The target is the ribosomal silencing factor RsfS from Gammaproteobacteria: MKNSDLKLICLDTLDDMKAKDVLALDIRGVSGFADWFIIATASSSRNAKAVSNKIIEAVKSNQLHVIGVEGQEDSEWVLIDCGDVVVNVMQQDTREFYDLESLWGETTLISA

The starting antibody Fv, with each chain numbered sequentially: VH: QVQLQESGPGLVKPSQTLSLTCSFSGFSPKKKPIEDGWIRQPSGKGLEWLAYILANFVYVYNPSLKSRLTISKDTSKNQVSLKITSVTAADTAVYFCARARKLYLEYWGQGTLVTVSS VL: DIQMTQSTSSLSASVGDRVTITCRASQRINNYLAWYQQKPGKAVKLLIYYASSLQSGVPSRFSGSGSGTDYTLTISSLQQEDFATYFCQQYRRFPVTFGQGTKLEIK

Predicted complex (target, then binder):
């Protein structure tokens, strides 16, 4: 239930911050690096930065660890590594370009 | 100043594993998820993309080689590595590492020649 | 997979000439196309990204154009240092793929 708590903290924070098109992918059976891969759309780089900061605060305030953060300066794609949950806050055009949610299909996840 | 440097064995015997390392210097840390890739060029031939690491957890391989390829990253050393198993003479090439931005290859290393020969 | 075709493998030109190198994709790539310059013994250089955006530090005599499946690299006035091999690359879909290259030689 610890993974469920961390996942819920991240999802609730995304909802509170009005992030759009939130998707939570169960990747435990496909990858070994995390249990959940969460993708959300931010309306701007400033919004992405604010959302990512709020996720970091929420995780820490619940006595959990943030292992790392990537991409926060540009905030086109912010990746927040919380261990069993990885959160991706992306601007719309960047999310559409990389199409991360399709990477967990047949072509990319098997070799990791 | 941004620099990429490949390091490899030079000569590898058939059926062995080829291991390559790319060292990065002069890059600003963590502006976005870092994208790094490997490309090869057999003598007198075109470029062939091998693999990307798009973020700490997102690896993409050329399907023509994917069962033989492993890309890995050591962030404490600023290094990215590639392994190719079960090599044959067809794997003889110059191998390049590169740093990408949105999948185009912004910076390339100088390349390192690997020859697969008995 | 998206094939990239550079129909000309070798092109001869003189200093001062306007040179055009073409690249065709087997399907639409939405301007996700880059051009590279390769010289023996040197690191490959990015010239153009997103079909027409000039990379920082690249001389303005280089330009890119095209859309859909047909793309071009233009050198408006060829310089001695421009003799090299030029590759296009699509990055619309995995696997990312390159053209076979066009070698630009001195006439």
């Amino acid at each position: 239930m610890k993974n469920s708590d961390l996942k819920l903290i991240c999802l609730d924070t995304l909802d509170d911050m009005k992030a759009k098109d939130v998707l939570a992918l169960d990747i435990r059976g496909v990858s070994g690096f995390a249990d959940w891969f969460i993708i959300a759309t931010a309306s701007s780089s400033r919004n992405a930065k604010a959302v990512s900061n709020k996720i970091i605060e929420a995780v820490k305030s619940n006595q959990l660890h943030v292992i790392g953060v990537e991409g926060q300066e540009d905030s086109e794609w912010v990746l927040i590594d919380c261990g069993d949950v990885v959160v991706n806050v992306m601007q719309q055009d960047t999310r559409e370009f990389y199409d991360l949610e399709s990477l967990w299909g047949e072509t990319t996840l098997i070799s990791a | 100043q941004v620099q990429l440097q490949e390091s490899g064995p030079g000569l590898v015997k058939p059926s062995q594993t080829l291991s390559l390392t790319c060292s990065f210097s002069g890059f600003s840390p963590k502006k976005k998820p870092i994208e790094d890739g490997w490309i090869r060029q057999p003598s007198g031939k075109g470029l062939e993309w091998l693999a990307y690491i798009l973020a700490n957890f997102v690896y993409v391989y050329n399907p023509s080689l994917k069962s033989r390829l492993t890309i890995s990253k050591d962030t404490s050393k600023n290094q990215v590595s590639l392994k190719i198993t079960s090599v044959t003479a067809a794997d003889t090439a110059v191998y390049f590492c590169a740093r990408a931005r949105k999948l185009y290859l912004e910076y390339w290393g100088q390349g390192t020649l690997v020859t697969v020969s008995s | 997979d998206i094939q990239m075709t550079q129909s000309t493998s070798s092109l001869s030109a003189s200093v001062g000439d306007r040179v055009t190198i073409t690249c065709r994709a087997s399907q639409r790539i939405n301007n996700y196309l880059a051009w590279y310059q390769q010289k023996p013994g040197k690191a490959v250089k990015l010239l153009i990204y997103y079909a027409s955006s000039l990379q920082s530090g690249v001389p303005s005599r280089f330009s890119g154009s095209g859309s859909g499946t047909d793309y071009t690299l233009t050198i408006s006035s060829l310089q001695q240092e421009d003799f090299a091999t030029y590759f296009c690359q699509q990055y619309r879909r995995f696997p990312v793929t390159f053209g076979q290259g066009t070698k630009l030689e001195i006439k």

Every structure and outcome here reflects a computed view of the interface, and none comes from a lab measurement.

Round 1 tries heavy L54I+V60H, which seems not to matter for predicted binding. Heavy L54 only grazes target W77, whereas isoleucine rests against both W77 and Y98. Heavy H60 exchanges the valine's faint touch on target T108 for packing on target L103. These added contacts bring no net advantage, so the starting design remains the current lead.

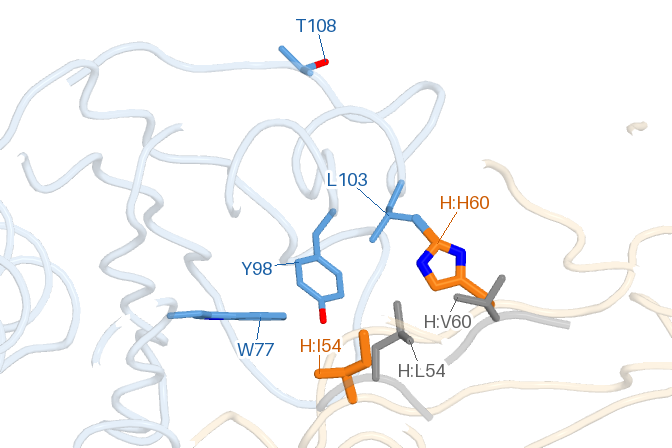
Heavy L54I+V60H with target W77, Y98, L103 and T108, showing old side chains in gray, new ones in orange and target residues in blue. Dashes in these pictures mark polar contacts in a single prediction; a bond that most other predictions lack is treated as absent in the text.

Round 2 checks heavy K32G+A55Q in silico, and it looks like a large upgrade. In CDR-H1, a lysine that skims target G71 becomes a glycine whose backbone hydrogen-bonds to target D74. In CDR-H2, the alanine meets only target W77, while glutamine also reaches E70 and L79 and bonds to the W77 backbone. The pose shifts, perhaps helped by glycine's flexibility, though neither swap can be credited alone. Both carry forward.

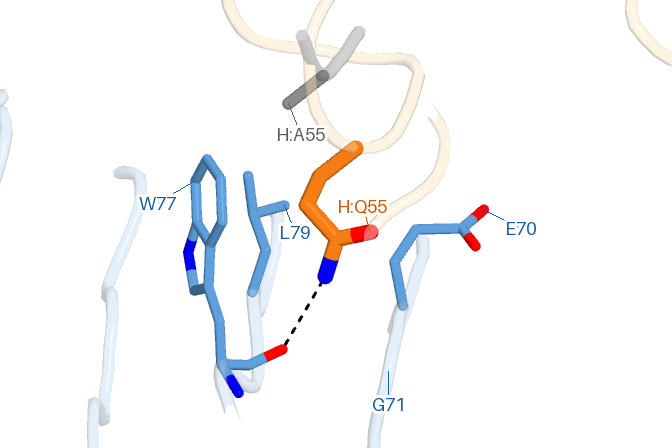
Heavy A55Q beside target E70, G71, W77 and L79.

In round 3, the heavy E35I+L103V variant is predicted to engage the target far less strongly than the current lead. Heavy E35 had hydrogen-bonded to target Y98, and heavy L103 in CDR-H3 had covered target F97 and Y98. The variant cannot be placed reliably, so its contacts are unknown. Isoleucine cannot supply that bond and valine has less reach, which may leave this aromatic pair poorly held.

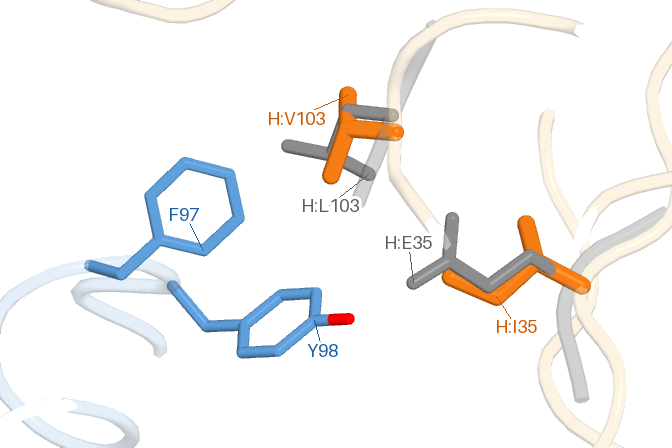
Heavy E35I+L103V laid onto the earlier pose, with target F97 and Y98.

Round 4 brings heavy Y59M+K102V, which seems to hurt predicted binding badly. Heavy K102 in CDR-H3 forms a salt bridge with target E76 and leans on target F97, and valine keeps only the nonpolar contact. At heavy 59, methionine scarcely reaches target F33, where the tyrosine had packed. Either loss could contribute, and both swaps are dropped.

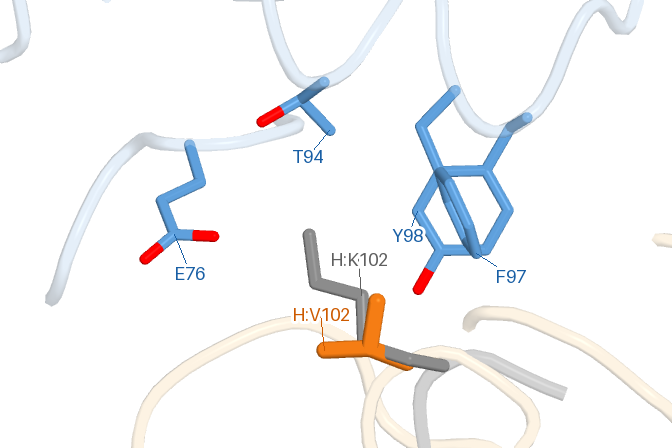
Heavy K102V among target E76, T94, F97 and Y98.

Round 5 models heavy I34H + light Y32K, and it looks like a steep downgrade. Heavy 34 is marginal to the interface either way. Light Y32 in CDR-L1 lies against target F97, while the lysine hydrogen-bonds to that residue's backbone instead. Heavy L103 also loses its hold on target F97, suggesting that a polar bond is poor compensation for uncovering the ring.

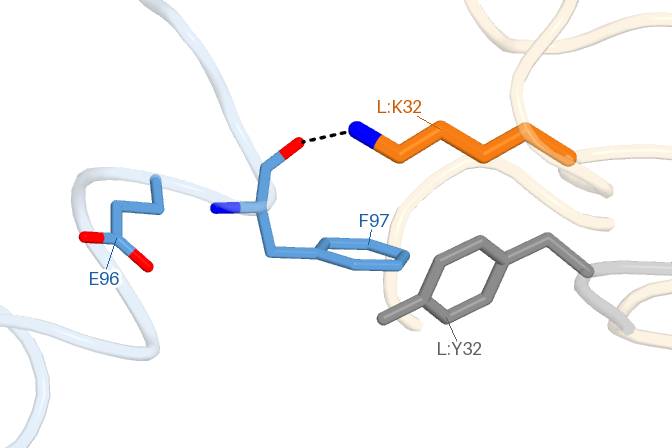
Light Y32K next to target E96 and F97.

Round 6's variant, heavy E35F + light Y91M, is expected to bind less strongly than the current lead. Phenylalanine gives up the glutamate's bond to target Y98, and methionine in CDR-L3 gives up the tyrosine's contact with target F97. The pose moves, and the hydrogen bonds gained in round 2 disappear. Disturbing the partners of those two target rings again appears costly.

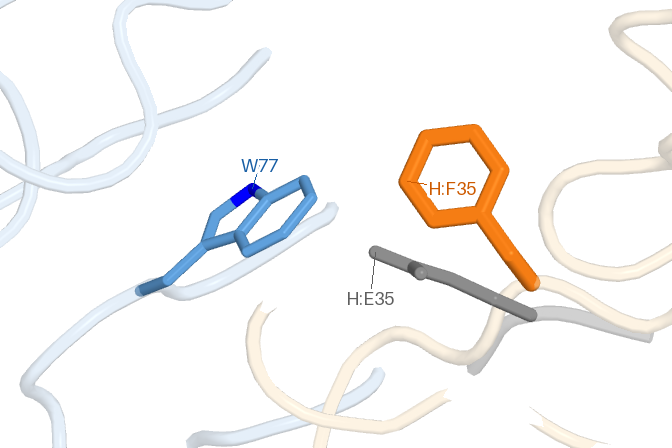
Heavy E35F near target W77, with the old binder laid onto the new pose.

Round 7 tests heavy V60G+L103I, which seems to do serious harm to modelled binding. In the current lead, heavy V60 sits against target L103, and heavy L103 against target F97 and Y98. No dependable pose emerges for the variant. Glycine removes a side chain and may loosen CDR-H2, while isoleucine branches closer to the backbone than leucine and may fit the rings less well.

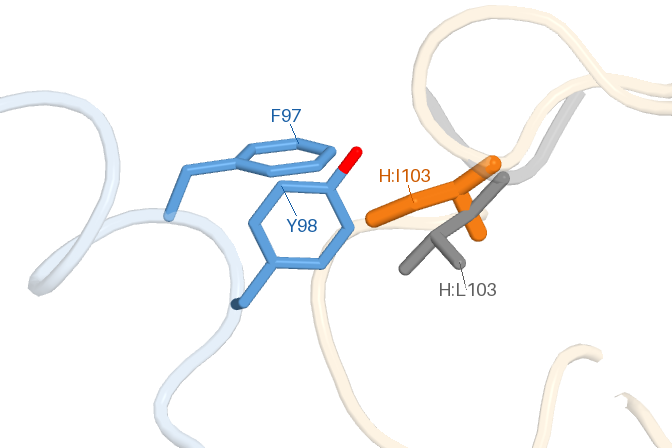
Heavy L103I superimposed on the earlier pose, with target F97 and Y98.

Round 8 checks heavy P33I+Q55N, and the prediction is an upgrade. Isoleucine at heavy 33 keeps the proline's contacts with target W77 and Y98 and adds E76. The shorter asparagine at heavy 55 lets go of target E70 and L79 but preserves the bond to the W77 backbone. Fuller packing from CDR-H1 is a plausible reason, though the swaps are not tested separately. Both join the current lead.

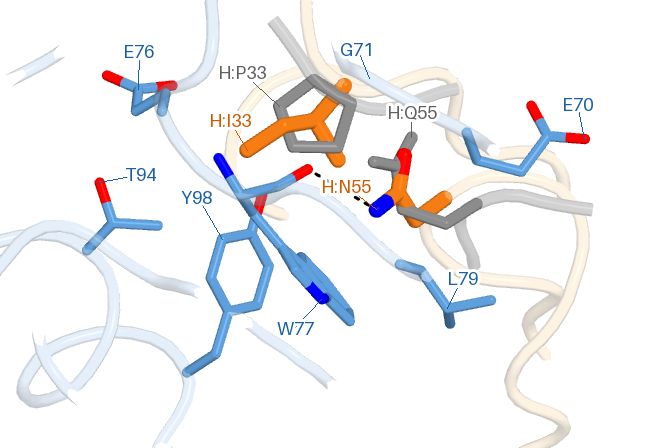
Heavy P33I+Q55N with target E70, G71, E76, W77, L79, T94 and Y98.

In round 9, heavy K102I + light Y32K is computed to engage far less strongly than the current lead. Isoleucine still touches target F97 but cannot pair with target E76, and the new light-chain lysine only brushes target E96 and F97. The binder's net charge is unchanged, yet it has lost a salt bridge and an aromatic contact, so where a charge sits probably matters.

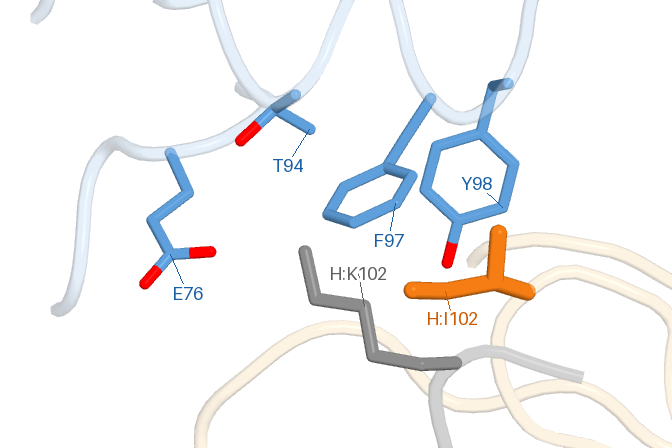
Heavy K102I facing target E76, T94, F97 and Y98.

Round 10 introduces heavy F57V+Y59P, which seems to help predicted binding. Heavy F57 spans target F33, L79, D81 and V86, whereas valine keeps just F33 and L79. Proline takes over the tyrosine's contact with target F33, and heavy N55 now reaches target L79. The contacts alone do not explain the gain, although smaller side chains and a stiffer backbone might seat CDR-H2 better. This variant becomes the current lead.

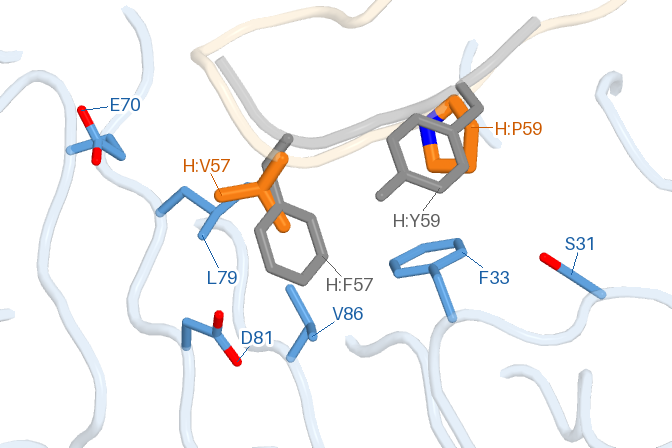
Heavy F57V+Y59P with target S31, F33, E70, L79, D81 and V86.

Round 11 examines heavy K102V + light Y91L in silico, and it looks like a downgrade. Both new side chains still meet target F97, as the old ones did, but the salt bridge to target E76 is gone. As in rounds 4 and 9, a branched nonpolar residue at heavy 102 accompanies a decline, always with a second swap that may share the blame.

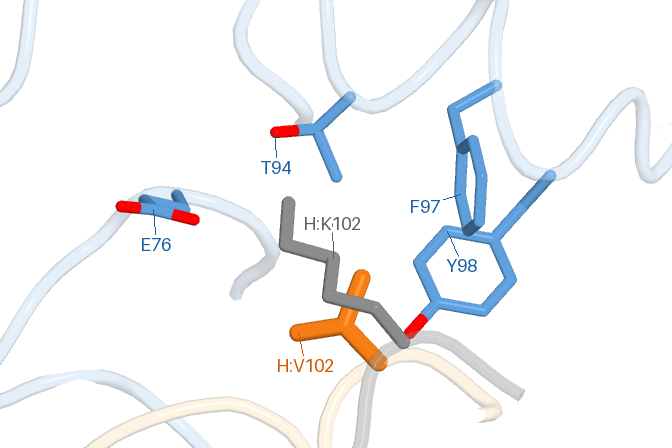
Heavy K102V alongside target E76, T94, F97 and Y98.

Round 12's heavy V58L+P59Y variant is predicted to bind much less strongly than the current lead. Heavy V58 nestles against target F37 and W77, and leucine extends that to F33, L100 and I110. Tyrosine at heavy 59 leaves target F33 for S111 and A112 at the chain's end. The bulkier pair may draw the loop toward a tail that offers little stable support, so extra contacts need not mean a better design.

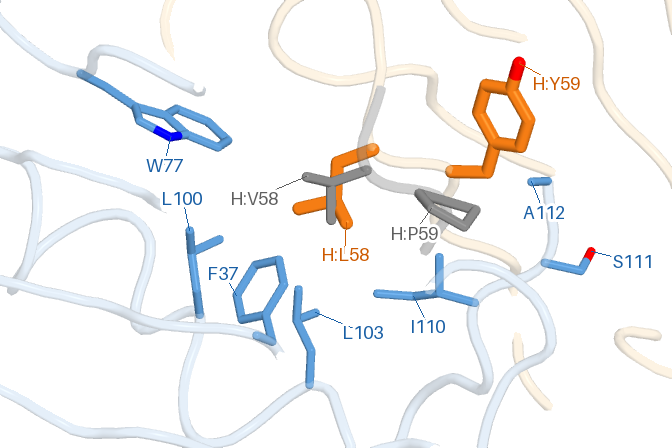
Heavy V58L+P59Y with target F37, W77, L100, L103, I110, S111 and A112.

Round 13 tries heavy N55A+P59Y, which seems to leave predicted binding about where it was. Alanine loses the bond to the target W77 backbone but touches target E70, W77 and L79, so that bond appears dispensable here. This time the tyrosine stays on target F33, which hints that heavy V58L, alone or in combination, was the trouble in round 12. The current lead is kept.

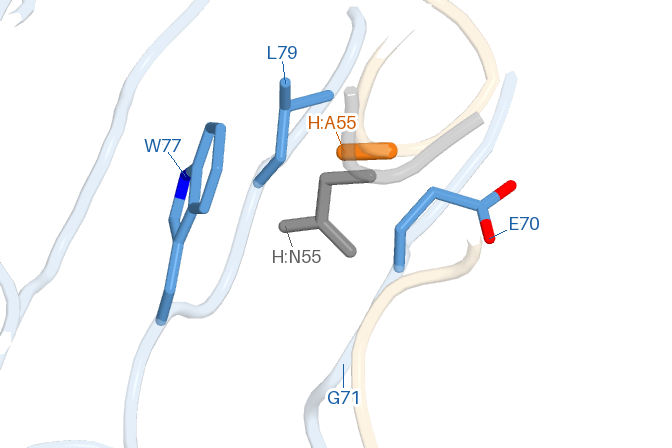
Heavy N55A beside target E70, G71, W77 and L79.

Round 14 models heavy G32Y+V57Y, and it looks like a step down. Tyrosine at heavy 32 loses the glycine's backbone bond to target D74. Tyrosine at heavy 57 keeps target L79 but trades F33 for the acidic E70 and D81. Together with rounds 2 and 10, this suggests that small residues suit these two positions.

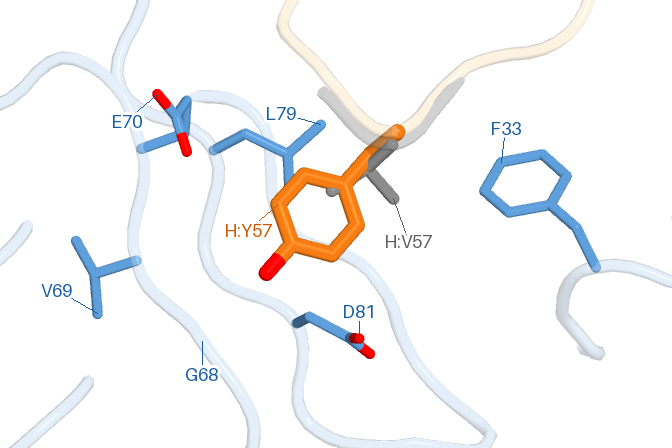
Heavy V57Y with target F33, G68, V69, E70, L79 and D81.

In round 15, heavy L54V+P59A is expected to engage less strongly than the current lead. Valine retains the leucine's contact with target W77 but falls short of Y98, and alanine hardly reaches target F33, where proline had rested. The pose shifts, pulling heavy I33 off target Y98 and heavy N55 off target W77. Trimming both side chains probably removes support that positions the loops.

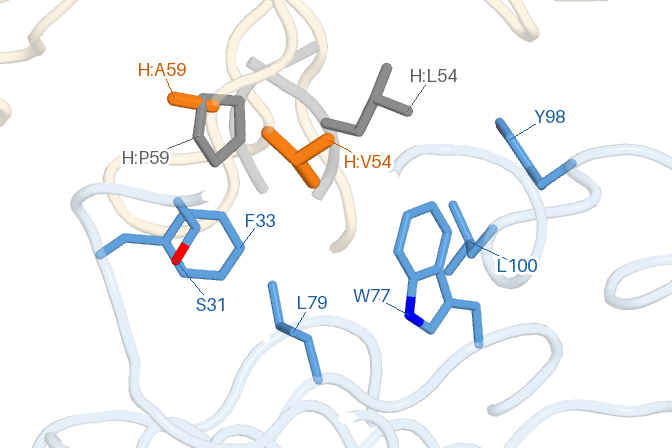
Heavy L54V+P59A with target S31, F33, W77, L79, Y98 and L100.

Round 16 brings heavy N55Q + light F94L, which seems to make little difference to computed binding. Glutamine keeps the bond to the target W77 backbone and adds contact with E70, while leucine in CDR-L3 covers target L103 as phenylalanine did. The salt bridge from heavy K102 to target E76 also vanishes without evident cost, a warning against explaining earlier losses by that bridge alone. Neither swap is kept.

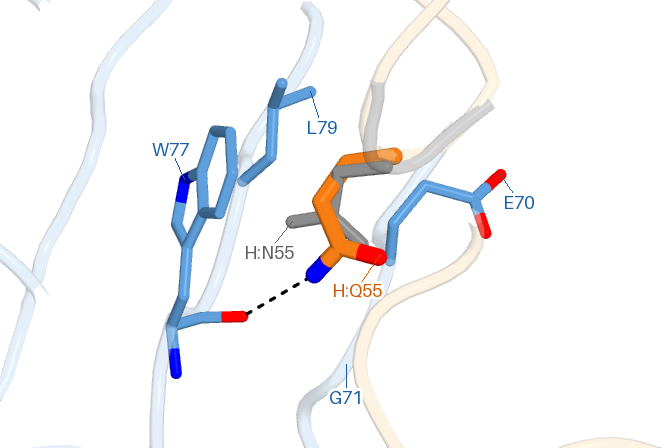
Heavy N55Q near target E70, G71, W77 and L79.

Round 18 is preceded by heavy V58A + light Y91L in round 17, which looks like a downgrade in silico. Alanine holds target F37 but loses the valine's contact with W77, and leucine replaces tyrosine against target F97. Light Y91L also appears in the unfavorable pair of round 11, so the missing ring may matter as well as the shortened heavy 58.

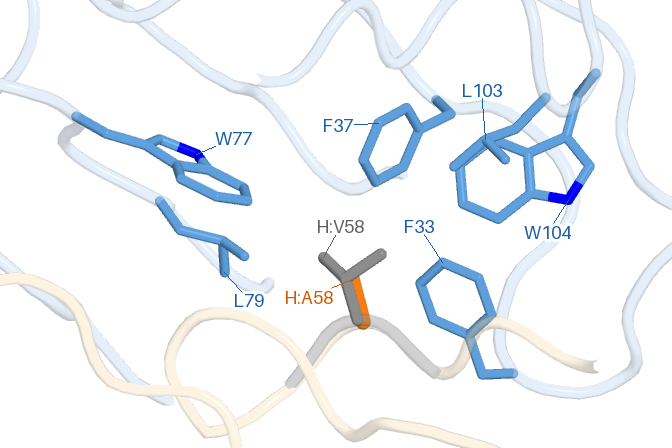
Heavy V58A with target F33, F37, W77, L79, L103 and W104.

In round 18, the heavy N55L+K102Y variant is predicted to engage about as strongly as the current lead, which stays in place. Leucine gives up the asparagine's hydrogen bond and lies against target E70, W77 and L79. Tyrosine replaces the salt bridge with a hydrogen bond to target E76 and contacts F97 and Y98. Like lysine, it combines reach with a polar tip, which may be what valine and isoleucine lack.

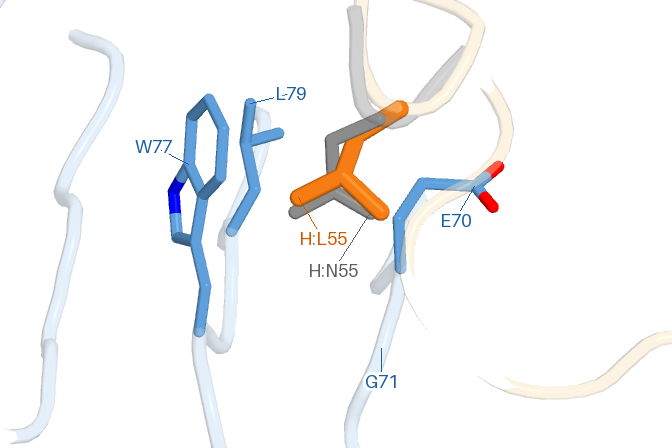
Heavy N55L among target E70, G71, W77 and L79.

The best design overall comes from round 10 and carries heavy K32G+P33I+A55N+F57V+Y59P relative to the start. It ranks far above the starting design, and its interface is predicted with confidence.

Its sequence is: VH: QVQLQESGPGLVKPSQTLSLTCSFSGFSPKKGIIEDGWIRQPSGKGLEWLAYILNNVVPVYNPSLKSRLTISKDTSKNQVSLKITSVTAADTAVYFCARARKLYLEYWGQGTLVTVSS VL: DIQMTQSTSSLSASVGDRVTITCRASQRINNYLAWYQQKPGKAVKLLIYYASSLQSGVPSRFSGSGSGTDYTLTISSLQQEDFATYFCQQYRRFPVTFGQGTKLEIK

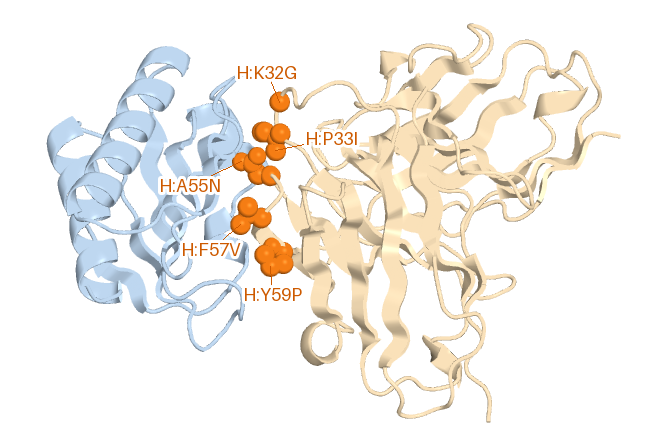
The whole final complex, with the target in pale blue, the binder in pale orange and side chains that differ from the start as orange spheres.

Against RsfS, the predictions favor a binder that closely surrounds the helical target residues F97 and Y98. That means a hydrogen-bonding glutamate at heavy 35, leucine at heavy 103, and tyrosines at light 32 and 91. Heavy 102 appears best served by a long side chain with a polar end, lysine or tyrosine, that can reach target E76 while lying against target F97.

Around target W77, L79, F33 and F37, they favor closely sized nonpolar residues: isoleucine at heavy 33, leucine at heavy 54, valines at heavy 57 and 58, and proline at heavy 59, where tyrosine can be tolerated. Glycine at heavy 32 offers its backbone to target D74, and heavy V60 and light F94 cover target L103. Heavy 55 accepts several chemistries, and light 94 appears to accept leucine.

Because every swap comes with a partner, these preferences remain inferences. On that footing, the predictions argue against nonpolar replacements at heavy 35, valine or isoleucine at heavy 102 or 103, lysine at light 32, loss of the ring at light 91, bulky residues at heavy 32 and 57, and resizing heavy 58.